# Tuning a minibinder against BolA

The target is BolA, a DNA-binding transcriptional regulator from Escherichia coli.

Target sequence: MMIRERIEEKLRAAFQPVFLEVVDESYRHNVPAGSESHFKVVLVSDRFTGERFLNRHRMIYSTLAEELSTTVHALALHTYTIKEWEGLQDTVFASPPCRGAGSIA

Starting 87-residue minibinder: MKEKIYQLFLPEFEGGEDYLHVEWRKFDAPRKEAIKLVKAYIRKDEKLAKRYYKKYGKKPTAKFKRDYQNILDAIQFLKDILKKLEQ

Computed backbone of the complex, before any changes:
């Protein structure tokens, strides 16, 4: 099982997000191919309501403690409540096109 | 053993005009190098906070208030780490 998929499963279970994107961005860094060491997470959940960013990020670290202790070296975190997320979108809500280089698969 | 190696997990701000986000990065370093690294992160974030306040501080949006407070929170987090390292 890929590390990306494990991260997705854990975050879905812990946060019940309305939107979740987990992207392996290791290819953007000078690391060996297949390293799975650098990830971007976009996580929209009302579990973050009333929480400042450090506590939101601490909740995510706690959930991903095993992956952070071993393989993951960097974790880019984009956390939103539903209200914050809607403030970033147009008047019509649509799934953001969160496509990387391999998004067509 | 010769010297203690500190594990640091430090927040680096990235992004542009669209949004400001944080990438947490792991570092292992002896005490002296760890202090130097944390001080460099503090200086970078203090400069970022000044730029944000200059650009947006007179007519702040909700996005600015959130981003600016996040930068200030990170500076305090880093200063707390620095105090522990310098004990």

The site on BolA combines a strand, A74 to Y80, with a helical surface carrying F53, L54, H57 and Y61. The binder's second strand pairs with that strand through backbone hydrogen bonds, while its first strand and second helix rest against the helical surface.

All structures and binding outcomes here are computed predictions, not measurements. Each round edits the best design so far, the incumbent, and is judged against it. Target residues are always marked as BolA's, and all others belong to the binder.

## Round 1

What does Q69Y do in the second helix?

Computed binding stays about level, and the starting design remains the incumbent. Glutamine lies against BolA R52, whereas tyrosine only grazes it. Aromatic rings can stack on arginine, but this one seems not to.

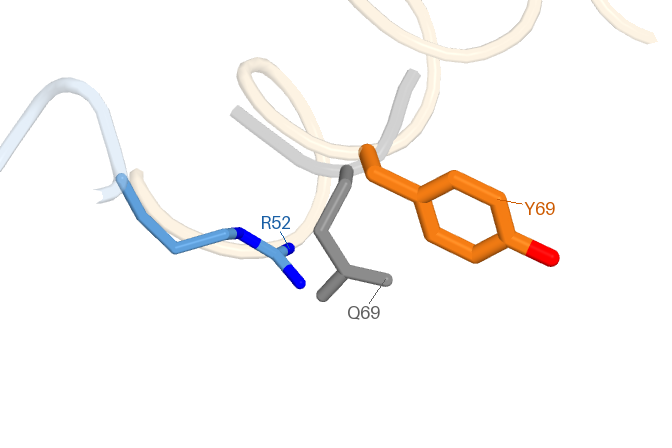
Q69Y is shown near BolA R52, with the old side chain gray, the new one orange and target residues blue. Here and below, any dashes link polar atoms that lie close in one sampled model; the discussion ignores those that don't recur across predictions.

## Round 2

How does W24Y in the second strand fare with N70D in the second helix?

The pair is predicted to destabilize the complex greatly and is dropped. Tyrosine keeps tryptophan's hydrogen bond to BolA H57 but no longer reaches BolA L54. D70 meets BolA F53 as asparagine did. A charge against that hydrophobic ring may be costly, though this round cannot separate the edits.

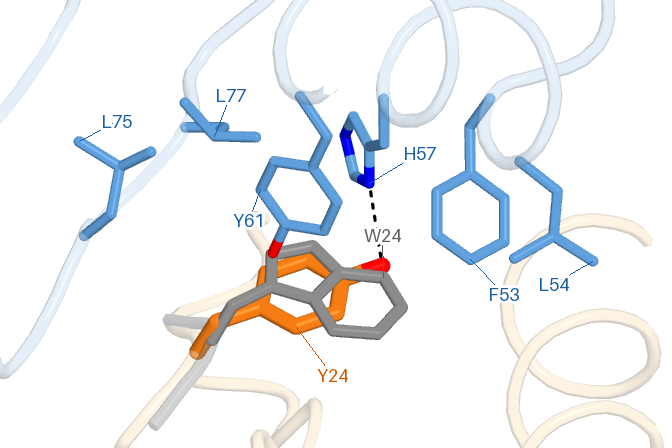
W24Y is shown among BolA F53, L54, H57, Y61 and L77.

## Round 3

What follows from L20N, in the loop before the second strand?

Computed binding goes up, and L20N is carried forward. Leucine has no lasting partner on the target, while asparagine hydrogen-bonds to the backbone of BolA T79, plausibly securing the end of the strand pairing. Meanwhile F13 settles against BolA F53, and V22 loses touch with BolA H57.

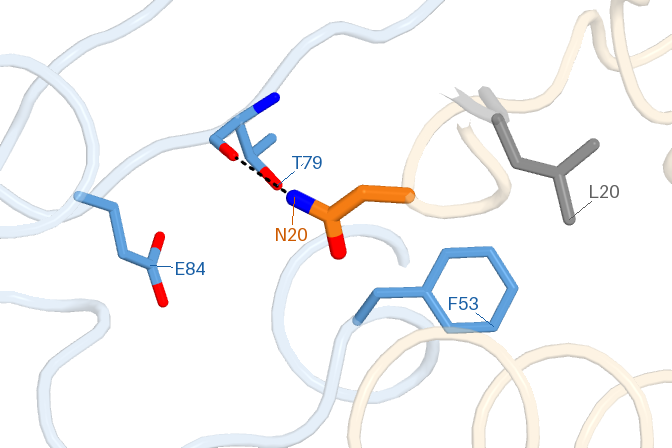
L20N appears with BolA F53, T79 and E84, the old binder overlaid on the new pose.

## Round 4

What is the effect of R25N in the second strand?

The variant is predicted to bind more weakly, so R25 stays. Arginine only brushes BolA H73, and asparagine does little more. The cost may be indirect: W24 loses contact with BolA L54, and K26 loses its hydrogen bond to the backbone of BolA V72.

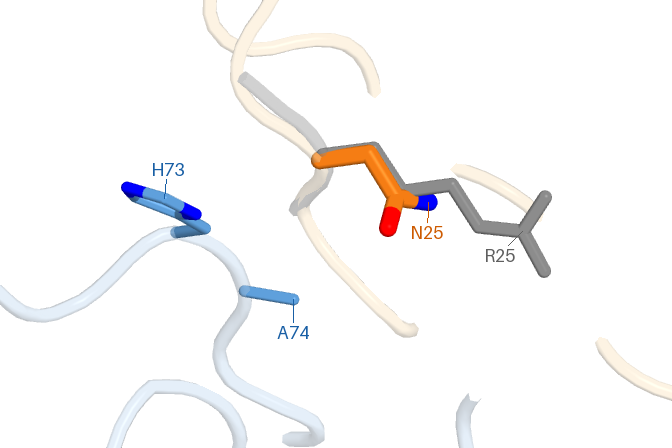
R25N is shown beside BolA H73 and A74.

## Round 5

What happens with F9L in the first strand and E23I in the second?

The predicted effect is positive, and both edits join the incumbent. Leucine covers BolA Y61 and L68 as phenylalanine did. Isoleucine rests on BolA A76, giving up glutamate's contact with BolA A74. Being nonpolar and strand-favoring, it may suit this alanine surface better, but neither edit is tested alone. V22 also regains BolA H57, and E14 meets BolA H78.

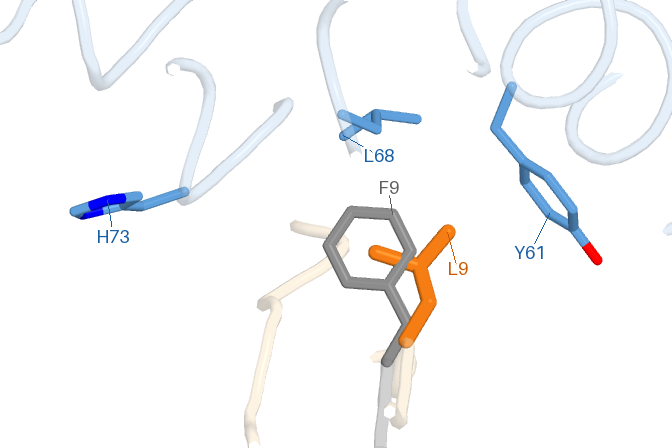
F9L is shown with BolA Y61, L68 and H73.

## Round 6

How does the complex respond to K26L in the second strand and A74M in the second helix?

Computed binding falls sharply, and neither edit is kept. K26 hydrogen-bonds to the backbone of BolA L68 and V72, near the end of a helix, while the binder's A74 skims BolA F53. The variant cannot be placed reliably. Leucine's lack of an amino group is a plausible cause, though methionine's bulk could contribute.

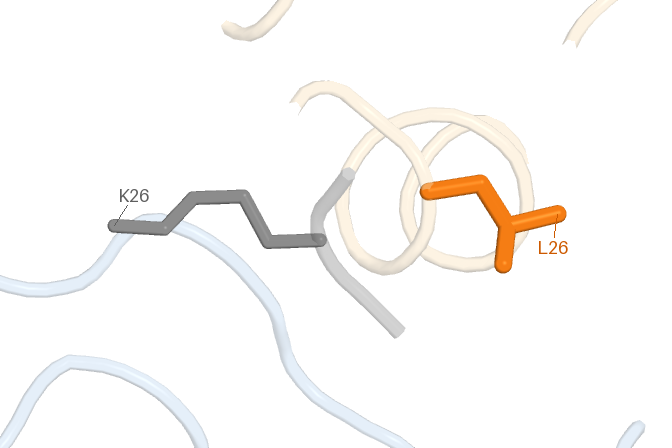
K26L is shown with the old binder overlaid on the new pose and no target residue near enough to draw.

## Round 7

What does W24Y do by itself?

Predicted binding is essentially unchanged, and W24 stays. Tyrosine preserves the hydrogen bond to BolA H57 and the packing against BolA H57, Y61 and L77, so the lost reach to BolA L54 seems affordable. This casts suspicion on N70D in round 2, although the incumbent has since changed.

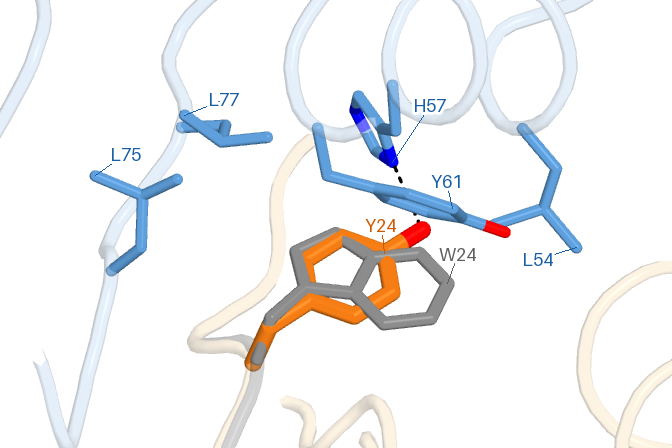
W24Y is shown with BolA L54, H57, Y61, L75 and L77.

## Round 8

What if W24Y comes with Y41R in the first helix and F77S in the second?

The set is predicted to destabilize the complex and is discarded. Position 41 has no stable target contact before or after. W24 and F77 both lean on BolA L54, but tyrosine falls short of it and serine scarcely reaches it. Uncovering that leucine from both sides may explain the loss.

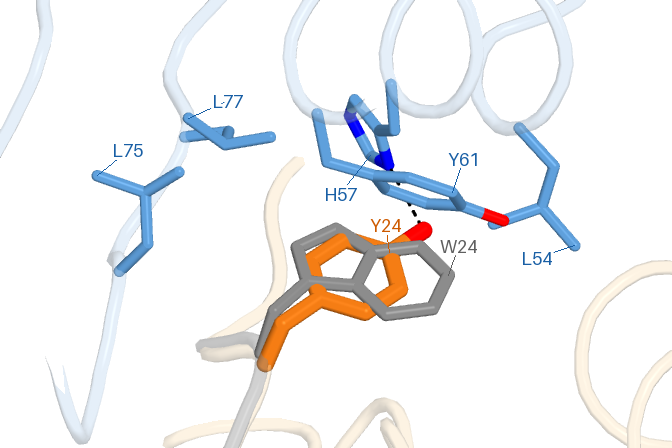
W24Y appears amid BolA L54, H57, Y61 and L77.

## Round 9

What comes of V22Y and K26H in the second strand, plus N70M in the second helix?

The predicted effect is strongly negative, so the incumbent stands. V22 and N70 originally sit against BolA F53, and the variant has no trustworthy binding mode. Larger side chains might crowd that ring, and histidine may miss the backbone oxygens that lysine reaches.

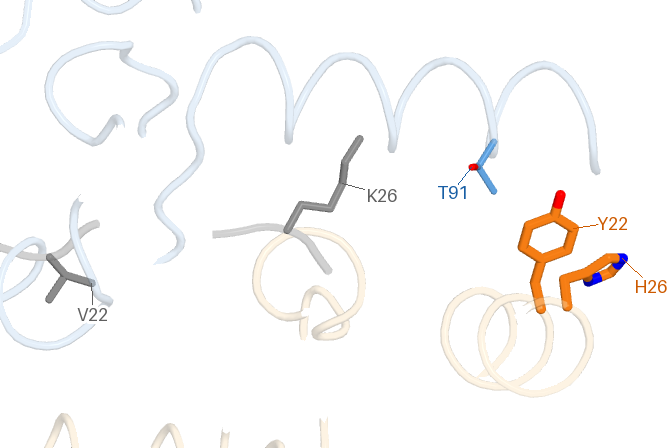
V22Y and K26H appear with BolA T91, the old binder overlaid on the new pose.

## Round 10

How do the loop edits Y19L and H21N fare with I23V in the second strand?

Computed binding goes down, and none is retained. Position 19 has no regular partner either way, and valine still touches BolA A76. H21 lies on BolA H78 and hydrogen-bonds to BolA Y80, whereas asparagine directs both kinds of contact to BolA H78. E14 loses its own hold on that histidine, so the rearranged polar network may be responsible.

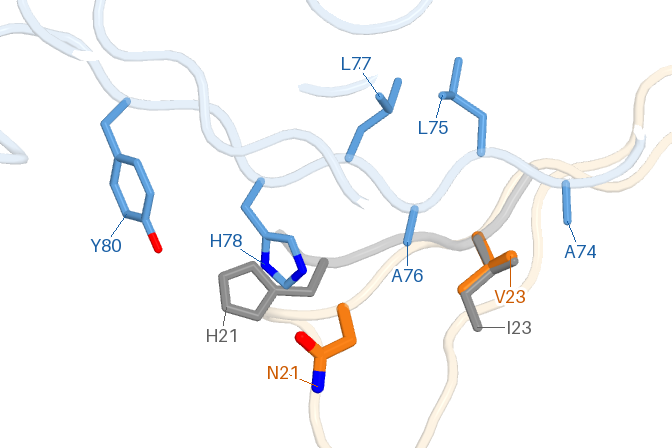
H21N and I23V are shown along BolA's strand, including A76, H78 and Y80.

## Round 11

What results from E17D in the loop, with V22A and R25F in the second strand?

The design is predicted to bind slightly more tightly and becomes the incumbent. Position 17 still has no consistent target contact. Alanine keeps the backbone pairing with BolA L77 but gives up valine's packing on BolA F53 and H57. Phenylalanine covers BolA A74, which arginine hardly touched, and H21 now packs against BolA Y80. These gains may narrowly outweigh the loss.

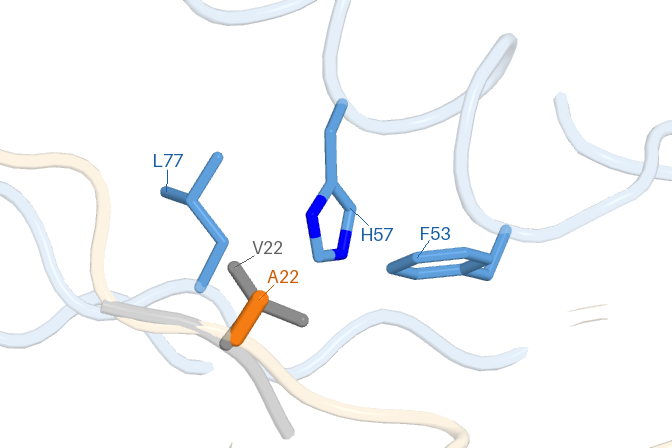
V22A is shown with BolA F53, H57 and L77.

## Round 12

What do I23R, W24K and K26S do to the second strand's fit?

They are predicted to destabilize the complex severely and are dropped. No dependable pose emerges. Charged side chains replace those that packed against BolA A76, Y61 and L77, and serine is probably too short for lysine's hydrogen bonds. Any of these changes could matter.

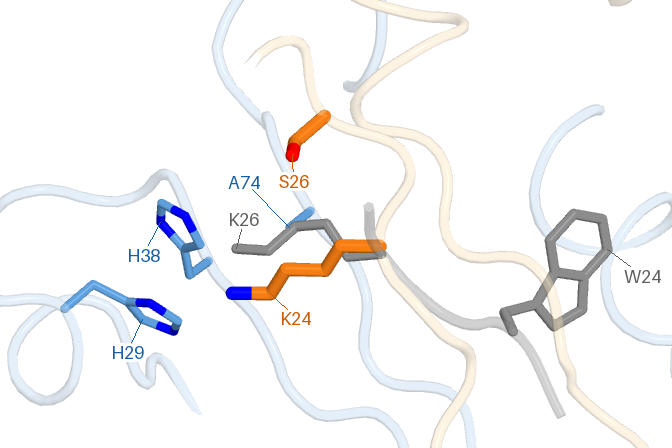
W24K and K26S appear with BolA H29, H38 and A74, the old binder overlaid on the new pose.

## Round 13

How does W24Y alone behave now that A22 and F25 are nearby?

The predicted effect is neutral, leaving W24 in place. Tyrosine again keeps BolA H57, Y61 and L77 while releasing BolA L54, which D73 now touches. A large ring able to hydrogen-bond appears sufficient in this setting.

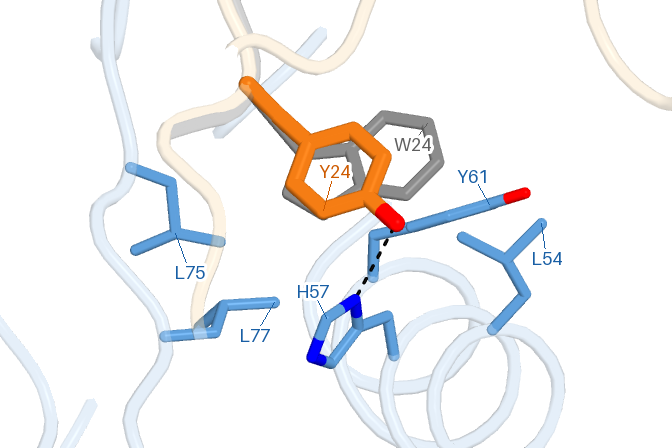
W24Y is drawn beside BolA L54, H57, Y61 and L77.

## Round 14

What does F77A change in the second helix?

Computed binding holds roughly steady, and the incumbent is retained. Phenylalanine rests on BolA L54, while alanine only skims BolA L54 and R58. The ring seems dispensable here, perhaps because W24 still covers that leucine, unlike in round 8. New contacts, including A22 against BolA F53, may also compensate.

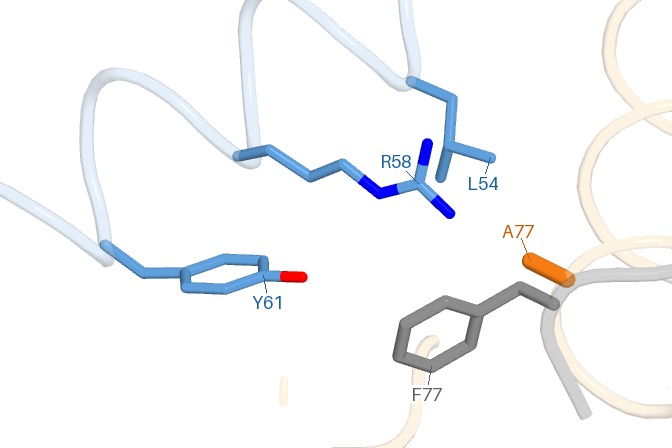
F77A is shown with BolA L54, R58 and Y61.

## Round 15

What about Q7R in the first strand, A29L in the second and D67N in the second helix?

The variant is predicted to bind about as tightly as the incumbent, which stays. None of the original residues steadily engages the target, and of the replacements only arginine does, hydrogen-bonding to the backbone of BolA S69. That bond may gain little over bonding to water.

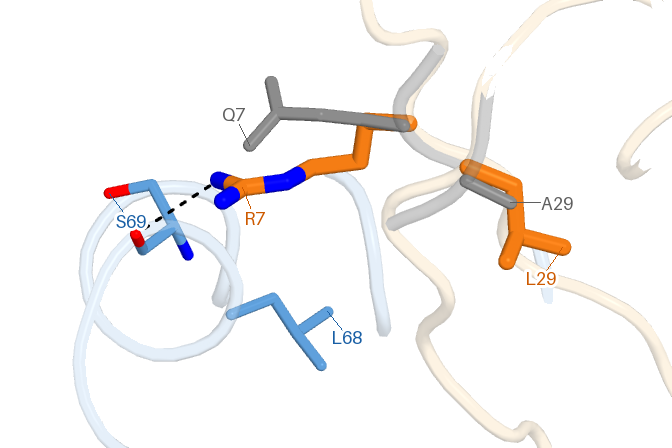
Q7R and A29L are shown with BolA L68 and S69.

## Round 16

What happens when W24Y and D67N are combined?

The predicted effect is negative, and the pair is set aside. Tyrosine makes its usual contacts, without BolA L54, and position 67 has no lasting partner in either form. Each edit has appeared in a neutral variant, and the contacts do not explain this result.

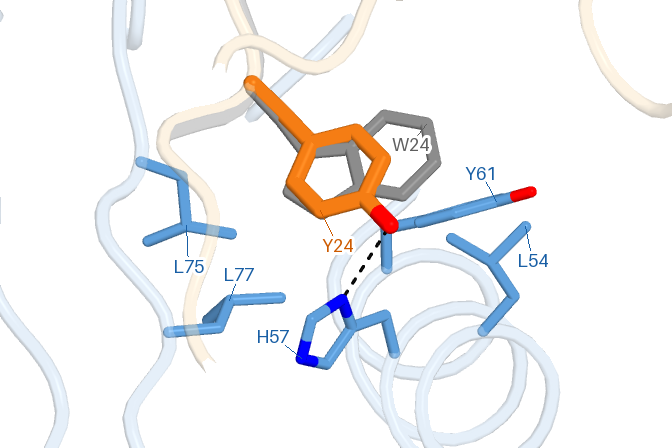
W24Y is pictured with BolA L54, H57, Y61 and L77.

## Round 17

How do W24H and F25H fare in the second strand?

Computed binding drops, so both original rings stay. H24 hydrogen-bonds to BolA Y61 as well as BolA H57, but misses BolA L54. H25 only brushes BolA A74, which phenylalanine covered. The added hydrogen bond apparently fails to make up for smaller, more polar rings.

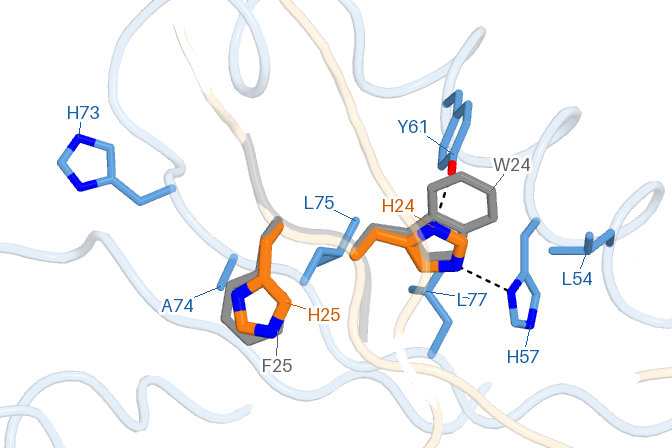
W24H and F25H are shown with BolA L54, H57, Y61, H73 and A74.

## Round 18

What is the effect of I23M, W24F and K26L in the second strand?

The design is predicted to bind far more weakly, and the incumbent remains. Its placement is too uncertain to read contacts from. Phenylalanine cannot reproduce tryptophan's hydrogen bond to BolA H57, nor leucine those from lysine to the backbone of BolA L68, T70 and V72. Hydrophobicity alone seems insufficient.

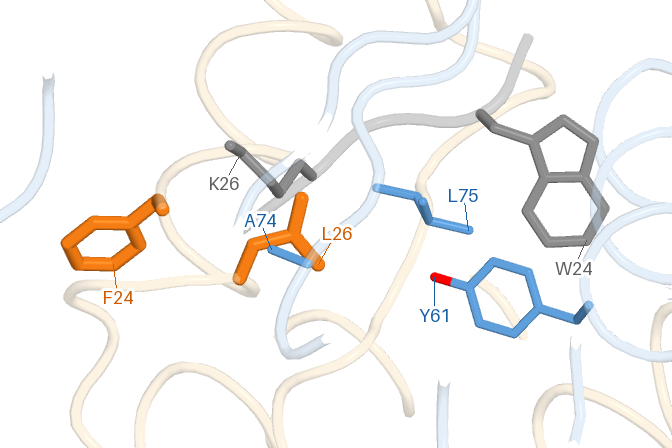
K26L and W24F appear with BolA Y61, A74 and L75, the old binder overlaid on the new pose.

## The best design and what BolA favors

The best design comes from round 11 and carries F9L, E17D, L20N, V22A, E23I and R25F. It is predicted to bind far more tightly than the start, with a confidently modelled interface.

Final sequence: MKEKIYQLLLPEFEGGDDYNHAIWFKFDAPRKEAIKLVKAYIRKDEKLAKRYYKKYGKKPTAKFKRDYQNILDAIQFLKDILKKLEQ

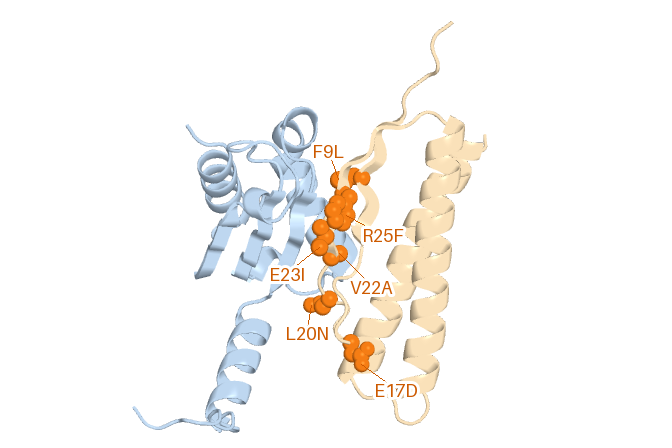
The final complex shows BolA in pale blue and the binder in pale orange, with side chains that differ from the start as orange spheres.

The predictions favor a binder strand whose positions 22, 24 and 26 pair with the backbone of BolA L77, L75 and H73. Position 24 suits a large aromatic side chain that hydrogen-bonds to BolA H57. Tryptophan is the safer choice, since tyrosine matches it alone but loses in every combination tried. Position 26 appears to want lysine: every variant replacing it fares far worse, though all carry other edits.

Around this core, the predictions favor asparagine at 20, the only gain traced to a single edit, and nonpolar side chains at 9, 23 and 25. The best design also keeps the hydrogen bonds from E14 and H21 to BolA H78 and Y80, and the salt bridge from D73 to BolA R52. Alanine is tolerated at 22 and 77.

The predictions argue against asparagine at 25 and, less certainly, against aspartate at 70, positive charges at 23 and 24, and shrinking both of the side chains, at 24 and 77, that cover BolA L54.